The target is an ABM domain-containing protein from Alphaproteobacteria.

Target sequence: MYFCLSKVEFESKKSMEVLSSYSDTLAKEKGDELGILMRYRVDISENTGIVVFIYENKKDFEKHYNESIKESIDMLKTQGHWIQLNHGDIKSFTVNNNKIKLDFIDQ

Starting antibody Fv, with the heavy chain (HC) and light chain (LC) each numbered sequentially: VH: EVQLQQSGPELVKPGASVKVSCKASGYTLTFFPMYWVKQSHGKSLEWIGYIFPYFFFDSYNQKFKGKATLTVDKSSSTAFMHLNSLTSEDSAVYYCARGDPPDALGMVYWGQGTSVTVSS VL: DIVLTQSPASLAVSLGQRATISCKASQSSSDGAVMYMNWYQQKPGQPPKLLIYADDDRASAIPARFSGSGSGTDFTLNIHPVQEEDAATYYCQQIGVFSMTFGGGTKLEIK

Structure prediction before any mutation:
Amino acid sequence: MYFCLSKVEFESKKSMEVLSSYSDTLAKEKGDELGILMRYRVDISENTGIVVFIYENKKDFEKHYNESIKESIDMLKTQGHWIQLNHGDIKSFTVNNNKIKLDFIDQ
Amino acid sequence: EVQLQQSGPELVKPGASVKVSCKASGYTLTFFPMYWVKQSHGKSLEWIGYIFPYFFFDSYNQKFKGKATLTVDKSSSTAFMHLNSLTSEDSAVYYCARGDPPDALGMVYWGQGTSVTVSS
Amino acid sequence: DIVLTQSPASLAVSLGQRATISCKASQSSSDGAVMYMNWYQQKPGQPPKLLIYADDDRASAIPARFSGSGSGTDFTLNIHPVQEEDAATYYCQQIGVFSMTFGGGTKLEIK
Repeated sequence: MYFCLSKVEFESKKSMEVLSSYSDTLAKEKGDELGILMRYRVDISENTGIVVFIYENKKDFEKHYNESIKESIDMLKTQGHWIQLNHGDIKSFTVNNNKIKLDFIDQ
Repeated sequence: EVQLQQSGPELVKPGASVKVSCKASGYTLTFFPMYWVKQSHGKSLEWIGYIFPYFFFDSYNQKFKGKATLTVDKSSSTAFMHLNSLTSEDSAVYYCARGDPPDALGMVYWGQGTSVTVSS
Repeated sequence: DIVLTQSPASLAVSLGQRATISCKASQSSSDGAVMYMNWYQQKPGQPPKLLIYADDDRASAIPARFSGSGSGTDFTLNIHPVQEEDAATYYCQQIGVFSMTFGGGTKLEIK
């Protein structure tokens, strides 16, 4: 599995609210087409958010990057936002089972 | 400087179609939502729909579904609104306007308007 | 869909007095989506001009005599002191990521 983290400092709280709403909807409606297995978003301050993406493999990340993320970086910078992208192979994955159950699909 | 330049006035017959253009300059058209607004003579503003090319979104006012079709040509930096099956109720001024996320999608930049007159 | 009701439909105000324009939404957002109230001024033969965005923030270069207030379903545009150039039609707009609506407009005349 492959991991990508996008951290964005928005120029304003309103920009964060608007653009995050579009981004959440894009992921819901086209996330599978873009090769995204899992996504979640965290608001770490009133103007800073983090989005995490999980992919089956690096090739799916590269597809998502080339078709969407690369242009979003340009869009965000053009509007005066700051963005940092970090990505890599997932080498370890642990679930502590007291509160969470994972159901694996055998196919 | 940001500018939205719309196509000129249209005088058309009932049942015809019209395509209104909105050429954007001074910014990257695909990075902002483009709205289309109708204003009939002496009446209020009505939202028609919008297209936000980067996010692959479009949305229409239910009243205009089937009447209006919004498209964008990235290479010419031009947004288009196609109106079909025109009737006298479609006679209006039509505006394009850019929504700005920093201004709560407030529309600072408007086209000059395109008058469409449907007469027999 | 949200319906915006502006009142009054027309208003005549003397120079230097206060003009108060009301905009009432039929409902507040019920799905947790962020919605904003914006205000526009429109003069004959011109496109609308943004005055107020996000309920109470003035757009660039808009004089302080224009102010917005309100929350939930009830919003107000105030113009004080009214000047001759303020003769226009004023529209409220509620807007979110997926949709918007305009109020019916309020025509302001100067006595």

All structures and outcomes described here are computed predictions, and none comes from an experiment.

With HC F32L and HC F57W, the binder is predicted to hold the target less firmly than the starting design. In that parent, HC Phe32 in CDR-H1 rests against target Gln79, and HC Phe57 in CDR-H2 covers target Tyr22, Thr25 and Leu26. The candidate cannot be placed reliably on the target, so its contacts are unknown. Either losing the ring at 32 or enlarging the one at 57 could be responsible.

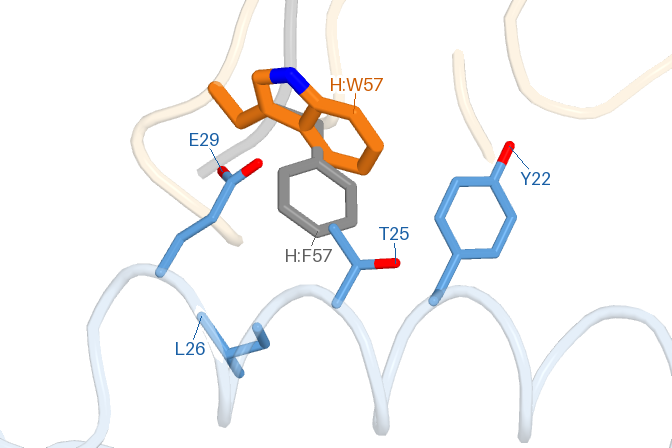
HC F57W laid onto the parent's pose near target Tyr22, Thr25, Leu26 and Glu29, with the old side chain gray, the new one orange and target residues blue. Dashes in these pictures mark polar contacts in a single prediction; only those that persist from model to model count as bonds in the text.

The HC Y50F candidate is set against the parent, and its predicted binding is superior. HC Tyr50 in CDR-H2 only grazes target Tyr22, whereas phenylalanine settles against it. HC Pro102 also gains contact with target Gln79. Removing the hydroxyl probably lets the ring approach without the cost of burying a polar group. This candidate becomes the parent.

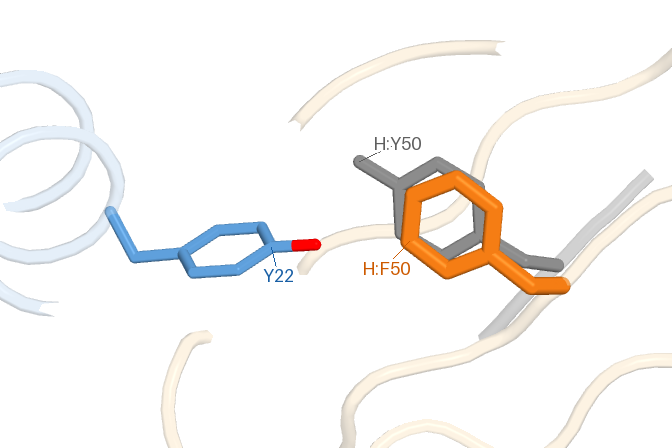
HC Y50F beside target Tyr22.

For HC F31I, predicted binding deteriorates sharply. HC Phe31 in CDR-H1 lies across target Glu71, Asp74, Met75 and Thr78, and makes a backbone hydrogen bond with Gln79. No dependable pose emerges with isoleucine. A short, branched side chain likely cannot cover this stretch of helix as a flat ring does, even though both are hydrophobic.

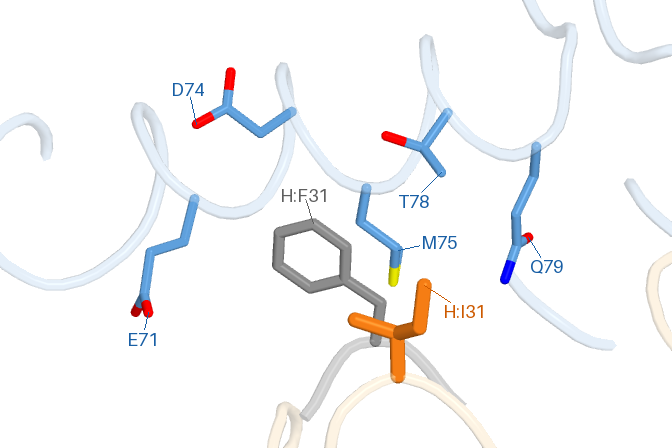
HC F31I with target Glu71, Asp74, Met75, Thr78 and Gln79.

Following HC P101E, the target is expected to be bound worse than by the parent. HC Pro101 in CDR-H3 touches target Val18, Leu19 and Gln79, while the candidate's placement is uncertain. Glutamate would bring a charge to a largely nonpolar spot and remove proline's restraint on the loop, and either could be costly.

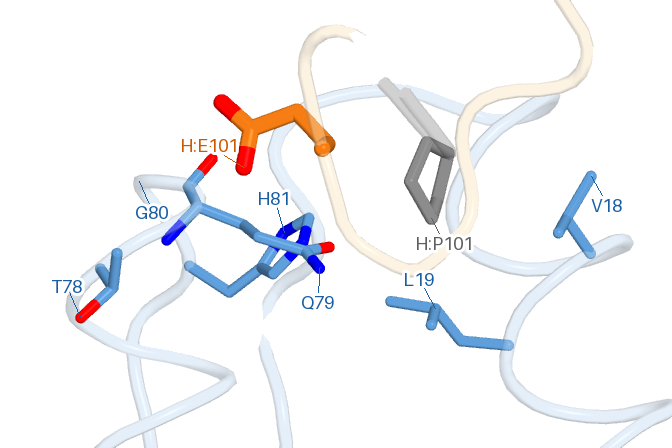
HC P101E laid onto the parent's pose near target Val18, Leu19, Thr78, Gln79, Gly80 and His81.

The HC F50W candidate is modelled as a looser binder than the parent. The contact between HC Phe50 and target Tyr22 has no reliable counterpart, since the new complex is poorly defined. Phenylalanine outperforms both tyrosine and tryptophan here, which suggests a snug space suited to a plain ring. HC Phe50 stays.

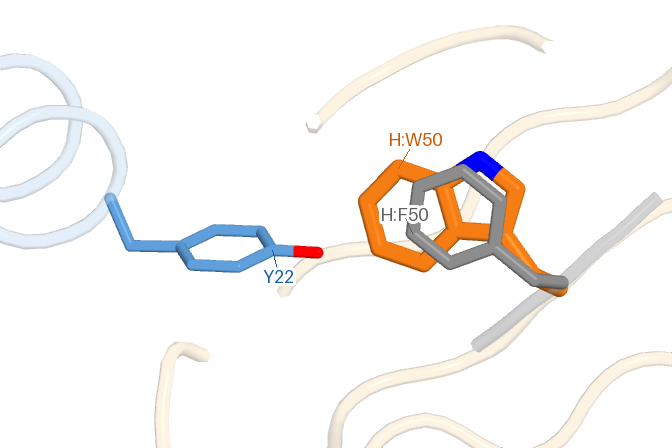
HC F50W next to target Tyr22.

Predicted affinity for the HC F31W candidate goes up. Like phenylalanine, tryptophan lies against target Asp74, Met75 and Thr78, but it also forms a hydrogen bond with Glu71. The backbone bond with target Gln79 disappears, as do the contacts of HC Pro101 and Pro102 with Gln79 and of HC Phe52 with Met75. A broad ring carrying a hydrogen-bond donor seems to suit this partly acidic surface well enough to outweigh those losses. The change is carried forward.

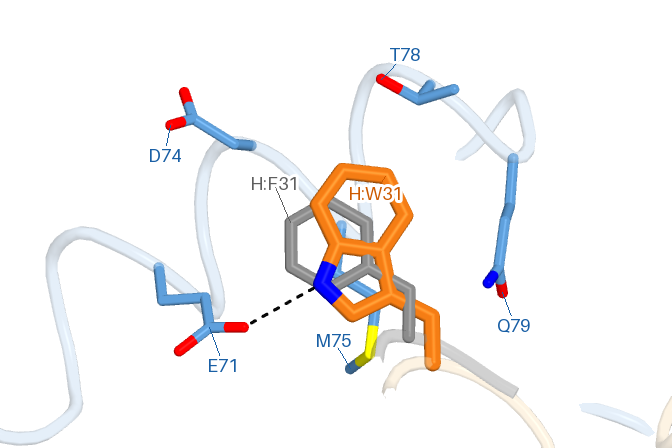
HC F31W with target Glu71, Asp74, Met75, Thr78 and Gln79.

With HC F32A and LC Y36W, the binder is predicted to hold the target far less firmly. In the parent, HC Phe32 meets target Gln79, and LC Tyr36 in CDR-L1 hydrogen-bonds to target Glu17. Alanine removes the ring of the former, and tryptophan the hydroxyl of the latter. The candidate finds no convincing pose, and the effects of the two changes cannot be separated.

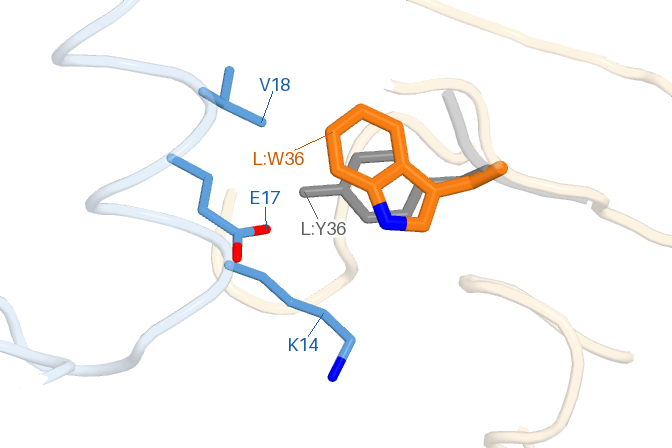
LC Y36W laid onto the parent's pose near target Lys14, Glu17 and Val18.

Set against the parent, the LC F98G candidate shows inferior predicted binding. LC Phe98 in CDR-L3 leans on target Thr25, whereas glycine makes no lasting contact. HC Pro101 also loses target Val18 and Leu19, and HC Phe32 loses Gln79. New contacts, from HC Trp31 and Pro102 to Gln79 and from HC Phe57 to Tyr22, do not compensate. Glycine probably leaves a gap and makes the loop more mobile.

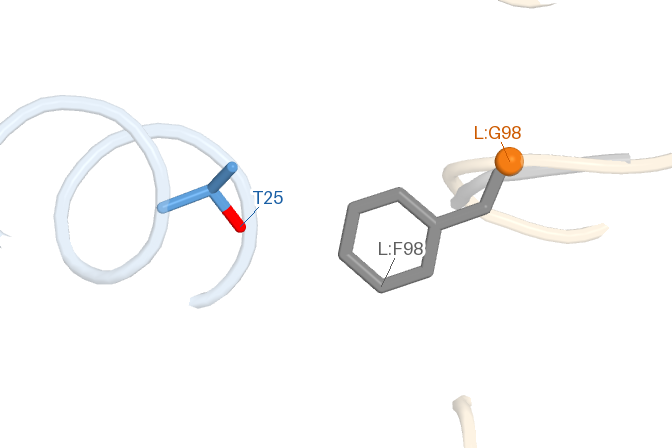
LC F98G beside target Thr25.

For HC Y54K, predicted binding holds about steady. HC Tyr54 in CDR-H2 hydrogen-bonds to the side chain and backbone of target Ser68 and lies against Glu71, Ser72 and Met75. Lysine bonds to Ser68 and Ser72 and still touches Glu71, but gives up Met75. Elsewhere the exchanges are mixed: HC Phe57 gains target Tyr22, for example, while HC Pro101 loses Val18 and Leu19. The position apparently does not need a ring. The parent is unchanged.

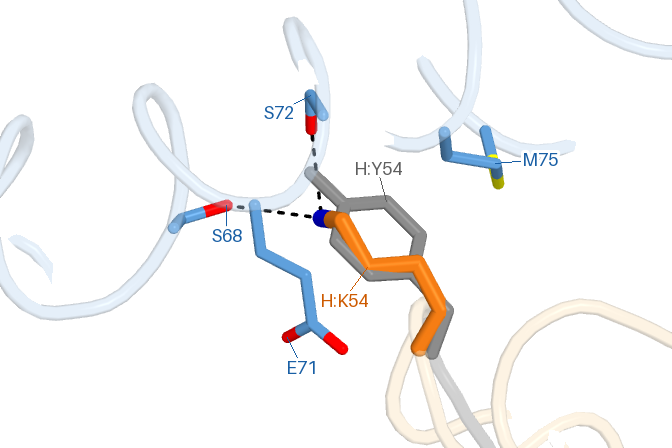
HC Y54K with target Ser68, Glu71, Ser72 and Met75.

Following HC W31H and HC F56K, the target is expected to be bound less well. Histidine keeps the hydrogen bond to target Glu71 and regains the backbone bond with Gln79, but no longer reaches Thr78. In CDR-H2, HC Lys56 touches target Lys30 as phenylalanine does, now placing like charges together. HC Pro102 also loses target Glu11. The smaller ring, the repulsion or both may explain the decline, and the parent is retained.

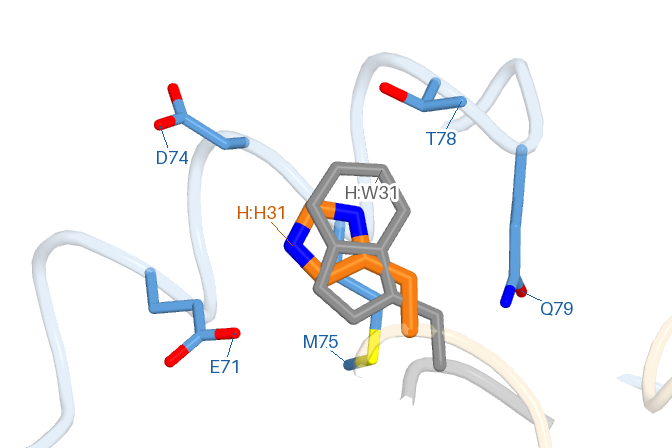
HC W31H with target Glu71, Asp74, Met75, Thr78 and Gln79.

The HC F55L candidate is modelled as much looser than the parent. HC Phe55 in CDR-H2 sits among target Tyr22, Ser23, Leu26 and Met75, bridging two helical segments. With leucine, no trustworthy complex is obtained. Hydrophobicity alone appears insufficient here, and the reach and flat shape of the ring probably matter.

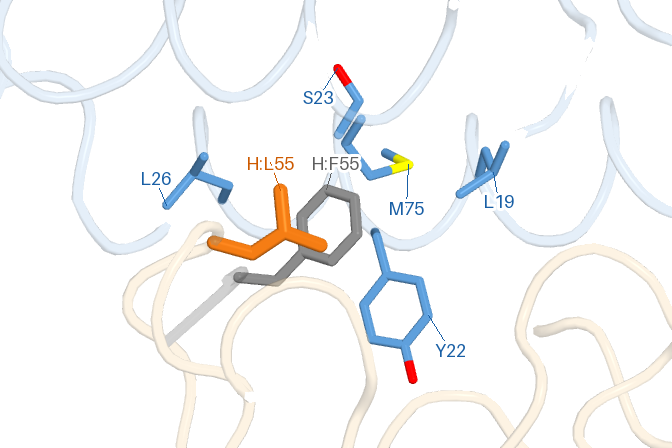
HC F55L among target Leu19, Tyr22, Ser23, Leu26 and Met75.

Predicted affinity for the HC F52L candidate falls steeply. The only steady partner of HC Phe52, also in CDR-H2, is target Tyr22, and leucine leaves the pose unresolved. So limited a contact does not fully explain so large a loss. The ring may also support the neighboring binder aromatics that surround Tyr22.

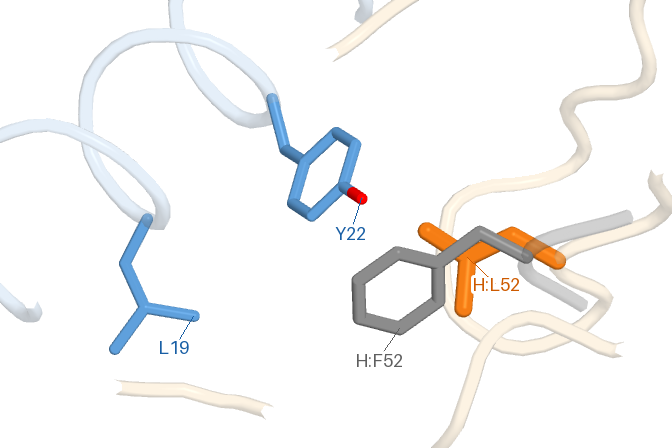
HC F52L near target Leu19 and Tyr22.

With HC Y54I, the binder is predicted to hold the target more firmly. Isoleucine gives up tyrosine's hydrogen bonds to target Ser68 but stays against Glu71, Ser72 and Met75. Around it, HC Phe56 gains target Leu26, HC Phe57 gains Tyr22 and LC Tyr36 gains Lys14, while HC Phe55 loses Leu26 and Met75 and HC Phe32 loses Gln79. Since tyrosine and lysine both bond to Ser68 and neither matches isoleucine, a compact nonpolar fit seems worth more than those bonds. This is the new parent.

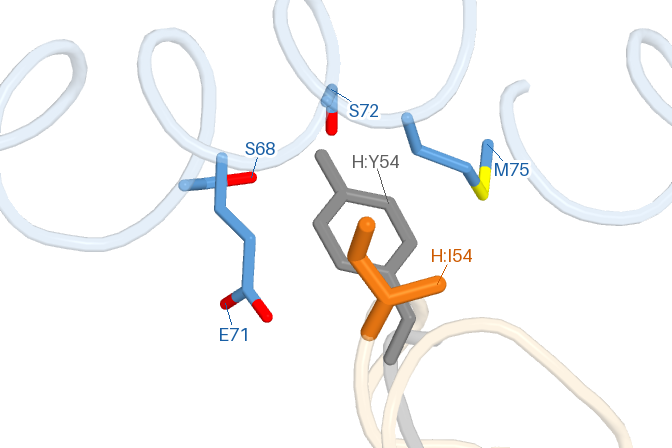
HC Y54I with target Ser68, Glu71, Ser72 and Met75.

The candidate with HC F56Q and HC L105Y is compared with the parent, and its predicted binding is far inferior. Glutamine replaces the contacts of HC Phe56 against target Leu26 and Lys30 with a backbone hydrogen bond to Lys30. In CDR-H3, HC Tyr105 keeps leucine's contact with target Val18 and adds Tyr22, while LC Tyr36 loses Lys14. Lost nonpolar cover at 56 or crowding at 105 could contribute, but the contacts do not clearly account for the size of the drop.

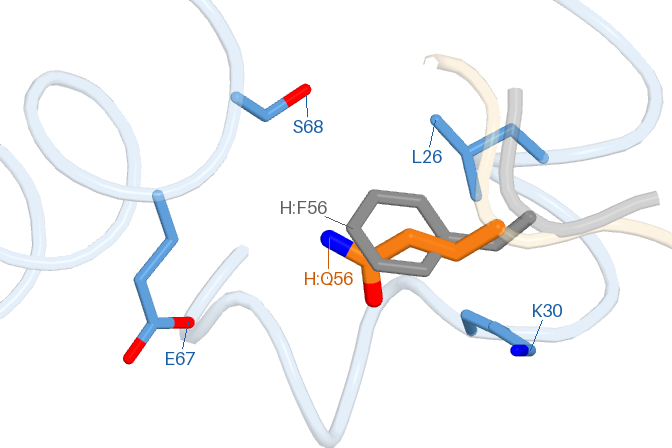
HC F56Q near target Leu26, Lys30, Glu67 and Ser68.

For HC F57L with LC V97P, predicted binding improves. HC Leu57 keeps target Tyr22 but lets go of Thr25. In CDR-L3, LC Pro97 retains valine's contacts with target Ser21 and Tyr22, including the backbone hydrogen bond with Tyr22, and loses Val18. The contacts only shrink, so they do not explain the gain. Proline may stiffen the loop in a useful shape, though neither change is tested alone. Both pass into the parent.

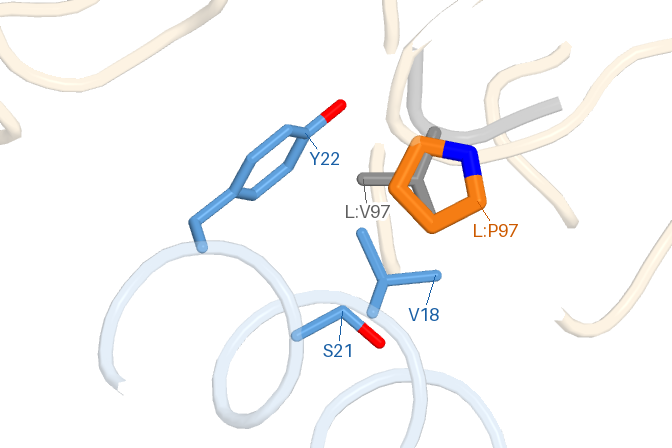
LC V97P with target Val18, Ser21 and Tyr22.

Following HC P102N and LC V34F, the target is expected to be bound better than by the parent. HC Pro102 in CDR-H3 only brushes target Glu11, Ser12 and Ser15, whereas asparagine sits against Glu11 and hydrogen-bonds to His81 and the Gln79 backbone. In CDR-L1, LC Val34 scarcely reaches target Glu17, while phenylalanine covers Glu17, Val18 and Ser21. HC Trp31 and Phe32 recover target Gln79 and HC Leu57 reaches Thr25, although LC Pro97 and Phe98 lose Ser21. Each change plausibly fills an underused site, but their shares are unknown. Both are kept.

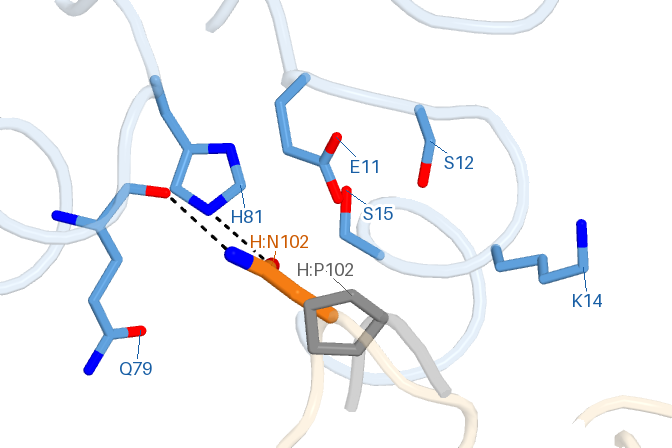
HC P102N with target Glu11, Ser12, Lys14, Ser15, Gln79 and His81.

That candidate is the best overall, with a confidently modelled interface and far better predicted binding than the starting design. It carries HC F31W, Y50F, Y54I, F57L and P102N, together with LC V34F and V97P.

Final sequence: VH: EVQLQQSGPELVKPGASVKVSCKASGYTLTWFPMYWVKQSHGKSLEWIGFIFPIFFLDSYNQKFKGKATLTVDKSSSTAFMHLNSLTSEDSAVYYCARGDPNDALGMVYWGQGTSVTVSS VL: DIVLTQSPASLAVSLGQRATISCKASQSSSDGAFMYMNWYQQKPGQPPKLLIYADDDRASAIPARFSGSGSGTDFTLNIHPVQEEDAATYYCQQIGPFSMTFGGGTKLEIK

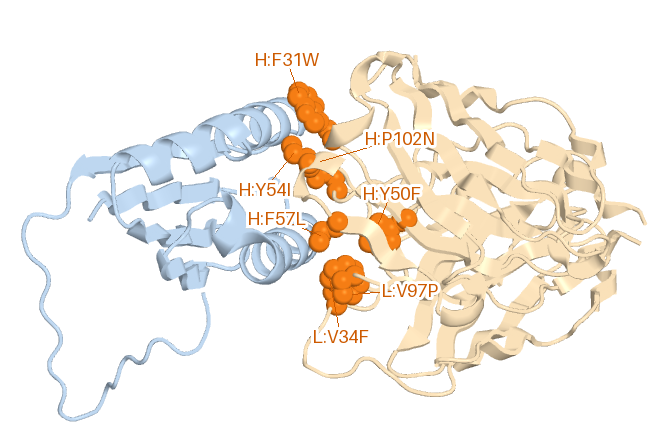
The whole final complex, with the target pale blue, the binder pale orange and side chains that differ from the start as orange spheres.

The predictions favor a binder that covers two helical stretches of this target with well-fitted, mostly nonpolar side chains. On the first, target Tyr22 is the hub. Phenylalanine is preferred at HC 50, 52 and 55, with HC Leu57, HC Leu105, LC Pro97 and LC Phe98 completing the surround. HC Pro101 and LC Phe34 cover target Val18, and HC Phe56 covers Leu26 and Lys30. On the second stretch, from target Glu71 to Gln79, the favored choices are tryptophan at HC 31 and compact isoleucine at HC 54, with HC Phe32 retained.

Polar partners complete the modelled interface. HC Thr30 and Trp31 hydrogen-bond to target Glu71, LC Tyr36 to Glu17, and HC Asn102 to Gln79 and His81. Salt bridges join framework HC Lys74 to target Glu71 and LC Asp57 to target Lys14, though neither is tested by a change.

The predictions argue most strongly against isoleucine at HC 31 and leucine at HC 52 or 55. They also disfavor tyrosine or tryptophan at HC 50, glutamate at HC 101 and glycine at LC 98. Smaller side chains at HC 32 and polar ones at HC 56 look risky too, but that evidence comes only from paired changes.